Researcher: The target is the NADAR family protein from Tsukamurella spumae, and its sequence is MRVIDSFRGEHFFLSNFYPVGIRFRGNIFPSAEHAFMSAKTADERRIEAIRTAATPADAQRIGRSVPLVPDWDRIRFDVMAEVITAKFD
The starting antibody's heavy-chain and light-chain variable sequences, each numbered straight through from its first residue, are VH: QVQLQESGAEVMKPGASVKISCKATGYSIKRYGMEWMKQRPGGGLEYIGEIFLLLDVVYYNEKFKGKATFTADTSSNTAYMQLSSLTSEDSAVYYCARNRFADTYWGQGTTLTVSS VL: DIELTQSPATLSVTPGDSVSLSCRASQSISSSLHWYQQKSHEPPRLLIKYANQLQSGIPSRFSGSGSGTDFTLSINSVETEDFGMYFCGQGYSMPITFGGGTKLEIK

Co-folded model of the target and the binder:
Amino acid sequence: MRVIDSFRGEHFFLSNFYPVGIRFRGNIFPSAEHAFMSAKTADERRIEAIRTAATPADAQRIGRSVPLVPDWDRIRFDVMAEVITAKFD
Amino acid sequence: QVQLQESGAEVMKPGASVKISCKATGYSIKRYGMEWMKQRPGGGLEYIGEIFLLLDVVYYNEKFKGKATFTADTSSNTAYMQLSSLTSEDSAVYYCARNRFADTYWGQGTTLTVSS
Amino acid sequence: DIELTQSPATLSVTPGDSVSLSCRASQSISSSLHWYQQKSHEPPRLLIKYANQLQSGIPSRFSGSGSGTDFTLSINSVETEDFGMYFCGQGYSMPITFGGGTKLEIK
């Protein structure tokens, strides 16, 4: 069990870059990173830009600049759990 | 329906350790984070931390590092919090909770009394 | 840690009165402020999430407003079941923190 000091570590889930189609919250994403970054915002234009990004790194870059949903720092691990669950379904 | 059932009230002496349980029904504790809170007499709530089994992580509020330890048993769907080196400052009601998004569920609370 | 300051500490009212409870954050937390009600010997109950979103099953006499640092919980026409403690809590930045509470009591 990993003890963490903050929910801000961006490197916890590098396997998110693996190219695999993920059905997540009604969309299909090219990787877990695309799906995760899309959950940071409610802005549909930004979600689509993330979904269509050519690489997980591009999705991450876009995701770093989006207007955040409320409580993002608190909920991001719950979001990651949802993405991981969707990946294996 | 989701329910969180905590273990019963505890009376402990200073210096002892106690382990509080939180049994979940209606969902798998692996899939959602389990939060722990402390409420002292007078009403103040403090967040202790969280365990998230699917992600293999725990988070402790700095104020509770070395005081609280989280564990869980997925076979019994039960989360645990151990409090060590008890003092009178640890006398409180302790809650487990799944308190996120549209869903909130709290245990009934475990009263801990540490008396000399 | 983000400090939440609730005021007043106690509010004495007669059923039917309308009241407002204040929560002030030590820094901007956008809309990441949540309101809880707690009756004696019970766990907290979520009333309002994200400053102004009424939780399912909560009476419409409860409402929330504010953004940034100043937040208000309003109760229009207080009913007898509304007496108890009210807490604000924030999830903007970890750790989660709570206000000290406002006791709503019968005059």
């Amino acid at each position: 069990m990993r003890v963490i000091d903050s929910f801000r570590g961006e490197h916890f889930f590098l396997s998110n870059f693996y190219p695999v189609g993920i059905r997540f919250r009604g969309n299909i994403f090219p990787s877990a990173e695309h799906a995760f970054m899309s959950a940071k915002t409610a802005d549909e234009r930004r979600i689509e830009a993330i979904r269509t990004a050519a690489t997980p790194a591009d999705a991450q870059r876009i995701g770093r600049s989006v207007p955040l949903v409320p409580d993002w720092d608190r909920i991001r691990f719950d979001v990651m759990a949802e993405v991981i669950t969707a990946k294996f379904d | 329906q989701v329910q969180l059932q905590e273990s019963g009230a505890e009376v402990m002496k200073p210096g002892a350790s106690v382990k509080i349980s939180c049994k979940a029904t209606g969902y798998s504790i692996k899939r959602y984070g389990m939060e722990w809170m402390k409420q002292r007499p007078g009403g103040g709530l403090e967040y202790i931390g969280e365990i998230f089994l699917l992600l293999d992580v725990v988070y402790y509020n700095e104020k509770f590092k070395g005081k609280a330890t989280f564990t869980a048993d997925t076979s019994s769907n039960t989360a645990y919090m151990q409090l060590s080196s008890l003092t009178s400052e640890d006398s409180a009601v302790y809650y487990c909770a799944r308190n996120r998004f549209a869903d909130t569920y709290w245990g009934q609370g475990t009263t801990l009394t540490v008396s000399s | 840690d983000i400090e939440l300051t609730q005021s007043p500490a106690t509010l004495s009212v007669t059923p039917g009165d309308s009241v407002s409870l204040s929560c002030r954050a030590s820094q901007s937390i956008s809309s990441s402020l949540h309101w809880y009600q707690q009756k004696s010997h019970e766990p907290p109950r979520l009333l309002i999430k994200y400053a102004n979103q009424l939780q399912s099953g909560i009476p419409s006499r409860f409402s929330g407003s504010g953004s940034g640092t100043d937040f208000t919980l309003s109760i229009n026409s207080v009913e007898t079941e509304d007496f108890g403690m009210y807490f604000c809590g924030q999830g903007y930045s970890m750790p989660i923190t709570f206000g000290g509470g406002t006791k709503l009591e019968i005059k």
Structures and effects alike are calculated, the effects from scores of the modelled interface, and no experiment has tested them. True or false: the heavy-chain I51L plus R100P mutant binds the target less tightly than the starting design does.

Modeller: True; it is predicted to bind far less tightly, so the starting design remains the current lead. In the lead, heavy-chain I51, in CDR-H2, rests against the target's M1, while heavy-chain R100, in CDR-H3, forms a salt bridge with the target's D78. The mutant has no reliably modelled pose, so its new contacts can't be read. Proline carries no charge and can't replace that salt bridge, which may contribute, but the two mutations aren't separated.

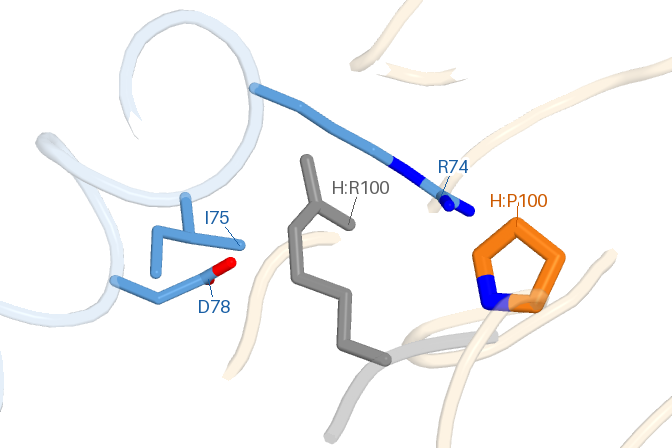
Heavy-chain R100P laid onto the earlier pose, with the old side chain gray, the new one orange and target residues R74, I75 and D78 blue. Dashes in these pictures mark polar contacts in a single prediction; only those that persist from model to model count as bonds in the text.

Researcher: I would like to ask, if you don't mind, whether heavy-chain D56G together with V57I is bad news for binding.

Modeller: Yes, the prediction is bad news, and neither mutation is kept. Both sit in CDR-H2. Heavy-chain D56 lies against the target's M1 and pairs backbone to backbone with its R2; V57 touches the target's I4. The mutant's placement is too uncertain to show what replaces these. Glycine has no side chain to cover M1, a possible factor, though V57I changed at the same time.

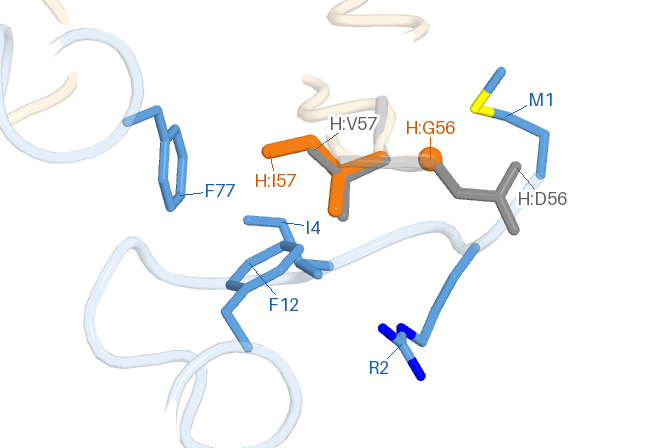
Heavy-chain D56G and V57I, with target residues M1, R2, I4, F12 and F77.

Researcher: Does combining heavy-chain L55K with light-chain S31Y and S32M compromise recognition of the target?

Modeller: Yes, recognition is predicted to be severely compromised, and the lead stands. Heavy-chain L55, in CDR-H2, nestles among the target's F13, F77, M80 and A81. In CDR-L1, light-chain S31 only grazes the target's P70, while S32 hydrogen-bonds to D71. No trustworthy pose emerges for the mutant. Lysine would bring a charge into a greasy patch, and methionine can't hydrogen-bond as serine does; either could hurt, but the trial can't say which matters more.

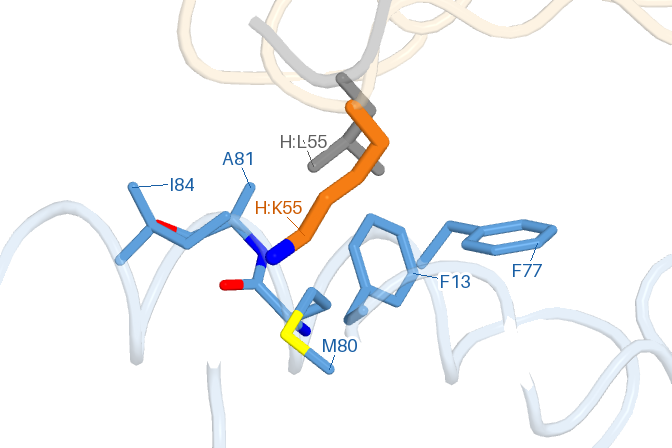
Heavy-chain L55K laid onto the earlier pose, near target residues F13, F77, M80, A81 and I84.

Researcher: True or false: the mutant with heavy-chain E50P and L53I and light-chain S32N binds less tightly than the current lead.

Modeller: True; the predicted loss is large, and nothing carries forward. Heavy-chain E50, in CDR-H2, sits near the target's D78, where two negative charges should repel. Its neighbour L53 has only slight contact with the target's M1, and light-chain S32 hydrogen-bonds to D71. The model can't settle on a pose for the mutant. The known contacts don't explain the size of the loss: E50 looks unfavorable to begin with, and asparagine can still hydrogen-bond.

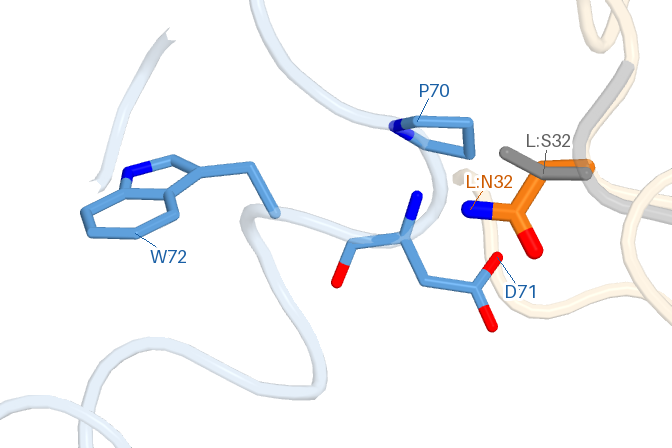
Light-chain S32N laid onto the earlier pose, with target residues P70, D71 and W72.

Researcher: I would like to ask, if you don't mind, whether heavy-chain Y59P is bad news for binding.

Modeller: No, it's very good news by prediction: binding is expected to be far better, and P59 joins the current lead. In CDR-H2, Y59 had leaned on the target's I4 and D5; P59 now sits against F77. Nearby, heavy-chain V57 also reaches F77, L54 gains I84, and D56 exchanges its backbone pairing with R2 for a salt bridge to that residue. Proline's nonpolar surface plausibly suits the F77 ring. This mutation was made alone, so the gain belongs to it.

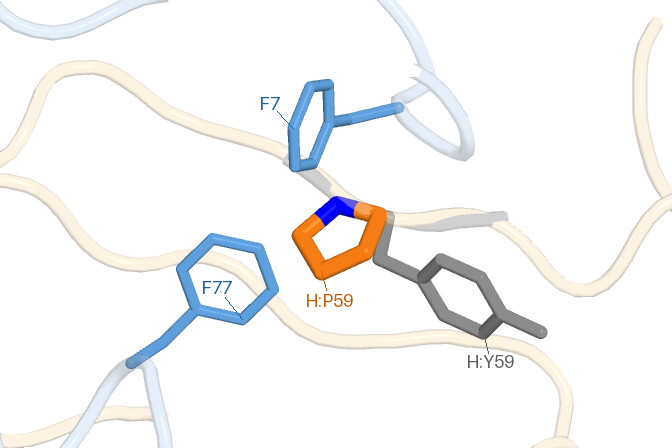
Heavy-chain Y59P, with the old binder laid onto the new pose, beside target residues F7 and F77.

Researcher: Does heavy-chain L53A with light-chain M94F compromise recognition?

Modeller: Yes, recognition is predicted to be compromised, so the Y59P lead stays. Heavy-chain position 53 has no lasting target contact before or after. Light-chain M94, in CDR-L3, covers the target's D73 and R74 and hydrogen-bonds to D73 through its backbone; F94 keeps only that bond. The binder also shifts, losing the heavy-chain D56 salt bridge with R2 and the L54 contact with I84. Those losses may outweigh new backbone bonds from heavy-chain G33 to D78 and N99 to R74.

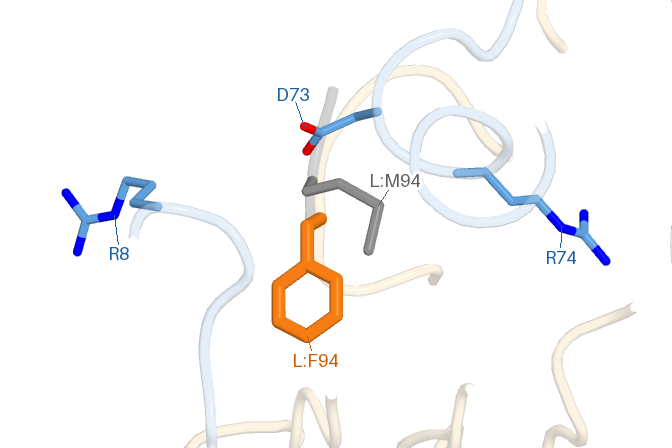
Light-chain M94F, with target residues R8, D73 and R74.

Researcher: True or false: the heavy-chain F52V, L53W and N99Q mutant binds less tightly than the current lead.

Modeller: True; it is predicted to bind less tightly, and the lead is unchanged. Heavy-chain F52, in CDR-H2, lies on the target's F77 and D78, whereas V52 merely skims F77 and A81. W53 finds no lasting contact. In CDR-H3, Q99 gains a hold on R74, but the pose moves and heavy-chain F101 loses D78. Valine is smaller and lacks an aromatic ring, which may explain the weaker contact at 52, though not necessarily the whole result.

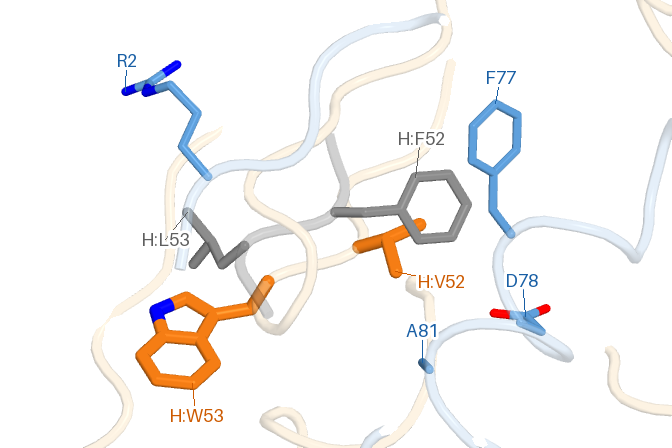
Heavy-chain F52V and L53W, with target residues R2, F77, D78 and A81.

Researcher: I would like to ask, if you don't mind, whether light-chain Y50K is bad news for binding.

Modeller: Yes, it's predicted to be bad news, and Y50 stays. This CDR-L2 tyrosine rests on the target's P70 and D71; lysine keeps P70 but loses D71, without forming a salt bridge there. As the binder shifts, heavy-chain F101 also loses D78 and V79, while N99 gains a backbone hydrogen bond to R74. Lysine lacks tyrosine's broad aromatic face, a likely reason for the poorer contact.

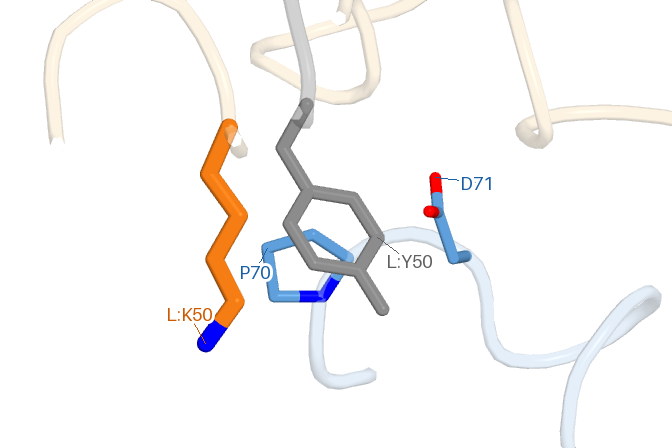
Light-chain Y50K, with target residues P70 and D71.

Researcher: Does heavy-chain L55V compromise recognition?

Modeller: Yes, severely, according to the prediction, so L55 remains in the lead. V55 still touches the target's M80 and A81 but no longer F77. The pose shifts too, and two heavy-chain salt bridges disappear: D56 with R2, and R100 with E82. Valine is shorter than leucine, which probably explains the lost reach to F77.

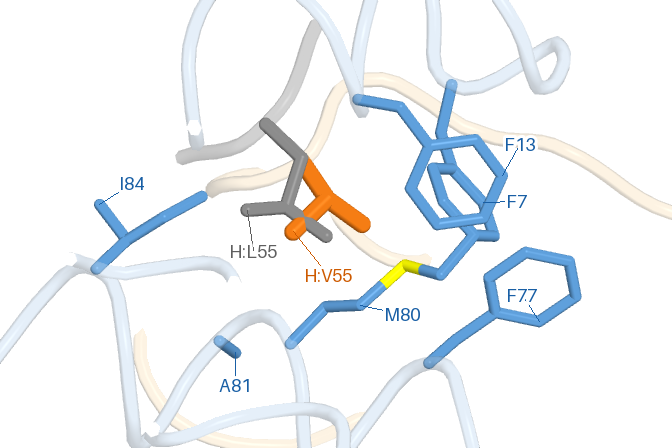
Heavy-chain L55V, with target residues F7, F13, F77, M80, A81 and I84.

Researcher: True or false: the heavy-chain F101D mutant binds less tightly than the current lead.

Modeller: False; binding is predicted to be roughly equal, and the lead keeps F101. In CDR-H3, F101 lies against the target's I75, D78 and V79. D101 gives up those contacts for a salt bridge with R74, while heavy-chain G33 and N99 gain backbone hydrogen bonds to D78 and R74. The attraction between aspartate and arginine may offset the lost packing.

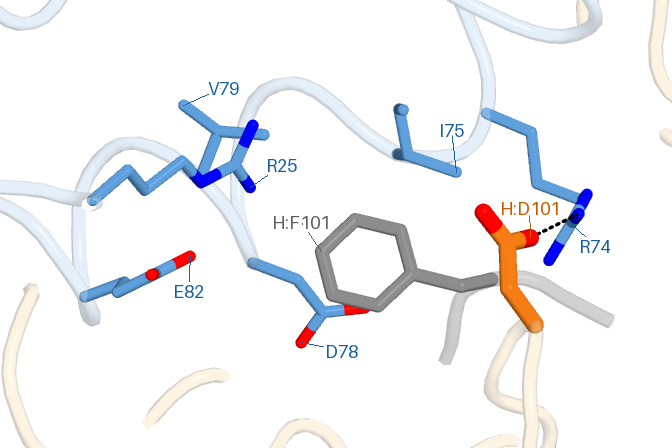
Heavy-chain F101D, with target residues R25, R74, I75, D78, V79 and E82.

Researcher: I would like to ask, if you don't mind, whether heavy-chain F52Y plus N99K is bad news for binding.

Modeller: No, it's good news by prediction, and both mutations enter the current lead. Y52 covers the target's F77 and D78 much as F52 did. Position 99 changes more: N99 only brushed R74 and D78, while K99 lies against both, forms a salt bridge with D78 and hydrogen-bonds to the backbone of R74. In exchange, heavy-chain R100 loses its salt bridge with E82. Lysine's positive charge suits D78, even with R74 close by, but the gain still belongs to the pair.

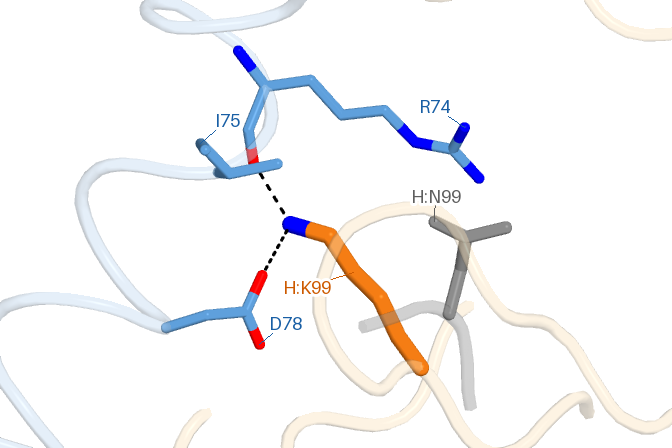
Heavy-chain N99K, with target residues R74, I75 and D78.

Researcher: Does heavy-chain F101D, now with light-chain S93G, compromise recognition?

Modeller: Yes, recognition is predicted to be compromised, and neither mutation is kept. D101 makes no lasting contact here, so F101's hold on I75, D78 and V79 is lost without replacement. Light-chain S93, in CDR-L3, had only brushed D73, and G93 doesn't touch the target. Hydrogen bonds from heavy-chain K99 to R74, light-chain S32 to the backbone of D71 and light-chain M94 to D73 also go. These losses may outweigh a new salt bridge between heavy-chain R31 and D89 and a hydrogen bond from heavy-chain Y52 to D78.

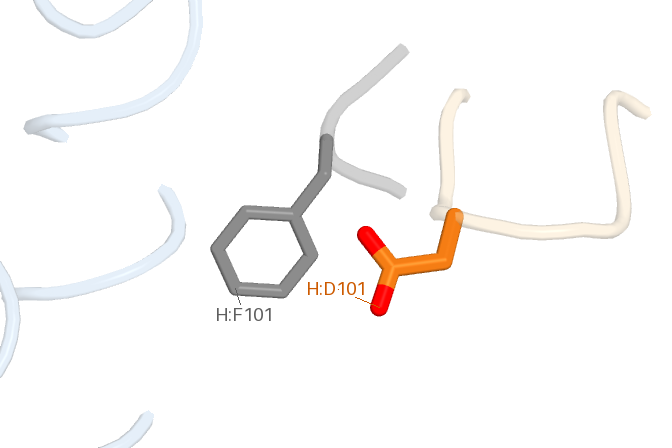
Heavy-chain F101D, with the old binder laid onto the new pose and no target residue close enough to be drawn.

Researcher: True or false: the mutant with heavy-chain F101D and T104Y and light-chain S32D binds less tightly than the current lead.

Modeller: False; it is predicted to bind more tightly, and all three mutations enter the lead. D101 now hydrogen-bonds to R74 through its backbone. T104, also in CDR-H3, barely met R74, but Y104 hydrogen-bonds to it. Light-chain D32 touches P70 and D71 and keeps the bond to D71's backbone, despite the like charge nearby. Heavy-chain Y52 gains a hydrogen bond to D78, while E35 loses its salt bridge with R74. Tyrosine's polar hydroxyl may help at R74, but the three mutations share the credit.

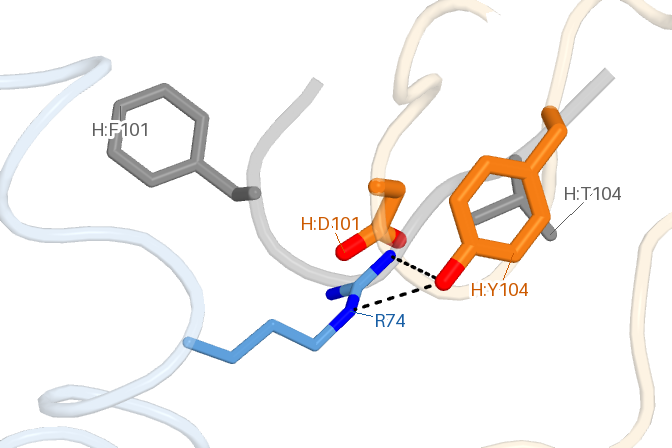
Heavy-chain F101D and T104Y, with the old binder laid onto the new pose, near target residue R74.

Researcher: I would like to ask, if you don't mind, whether heavy-chain P59Y and D103N with light-chain Y92K is bad news for binding.

Modeller: Yes, it's predicted to be very bad news, and the lead is untouched. Heavy-chain P59 sits on the target's F77; heavy-chain D103 and light-chain Y92 make only marginal contacts, with R74 and with D71 and D73 respectively. The mutant's pose can't be trusted, so its contacts are unknown. Losing proline's fit against F77 is a plausible cause, in line with Y59P alone, but the other two mutations may contribute.

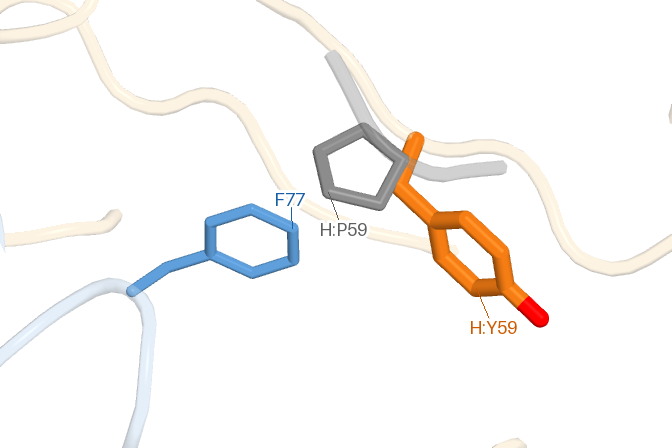
Heavy-chain P59Y laid onto the earlier pose, with target residue F77.

Researcher: Does heavy-chain Y52H with light-chain D32R compromise recognition?

Modeller: Yes, recognition is predicted to be compromised, and both mutations are dropped. H52 still covers F77 and D78 but loses the hydrogen bond to D78. Light-chain R32 touches only P70, giving up D71 and the bond to its backbone. Heavy-chain K99 gains I75 but no longer lies against D78. Arginine's charge is opposite to D71's, yet no salt bridge forms, so the lost hydrogen bonds seem the likelier explanation.

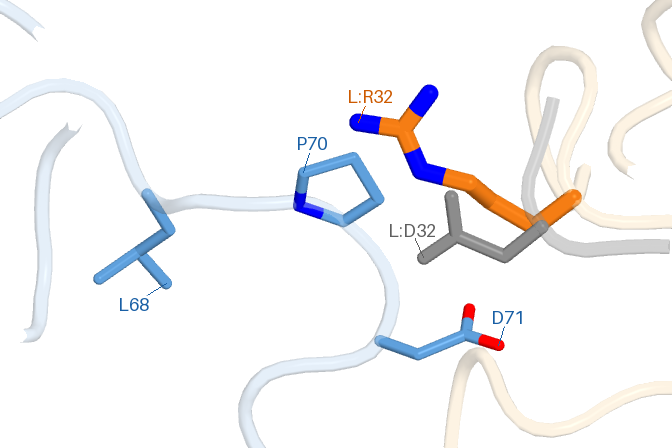
Light-chain D32R, with target residues L68, P70 and D71.

Researcher: Which design is the overall best, and what does it carry?

Modeller: It's the mutant that brought in heavy-chain F101D and T104Y with light-chain S32D, on top of heavy-chain Y59P, F52Y and N99K. It is predicted to bind far better than the starting design, and its sequences are VH: QVQLQESGAEVMKPGASVKISCKATGYSIKRYGMEWMKQRPGGGLEYIGEIYLLLDVVPYNEKFKGKATFTADTSSNTAYMQLSSLTSEDSAVYYCARKRDADYYWGQGTTLTVSS VL: DIELTQSPATLSVTPGDSVSLSCRASQSISSDLHWYQQKSHEPPRLLIKYANQLQSGIPSRFSGSGSGTDFTLSINSVETEDFGMYFCGQGYSMPITFGGGTKLEIK

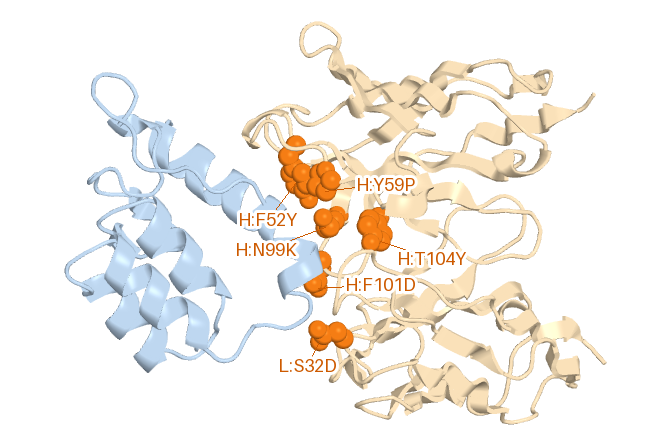
The whole final complex, with the target pale blue, the binder pale orange and the side chains that differ from the start as orange spheres.

Researcher: What does this target want from a binder?

Modeller: The predictions favor a greasy CDR-H2 against the target's F77, M80 and A81. Heavy-chain 55 wants leucine: valine alone is far worse, and lysine fails in company. Heavy-chain 59 wants proline rather than tyrosine, the clearest single gain. Heavy-chain 52 seems to want an aromatic phenylalanine or tyrosine, since valine and histidine both appear in weaker mutants, though never alone.

Around the charged residues, lysine at heavy-chain 99 suits D78, and tyrosine at heavy-chain 104 can bond to R74, but each arrived with other mutations. Heavy-chain 101 depends on its surroundings: aspartate is neutral alone, and its combinations go both ways.

On the light chain, tyrosine at 50 is favored over lysine for covering P70 and D71. Position 32 seems to want a short side chain that hydrogen-bonds to D71, with serine and aspartate both serving; methionine, asparagine and arginine all sit in weaker combinations. Keeping methionine at 94 looks prudent.

The predictions advise against shortening or charging heavy-chain 55 and against undoing P59. More tentatively, they caution against proline at heavy-chain 50 or 100 and glycine at 56, since none of those was tried alone.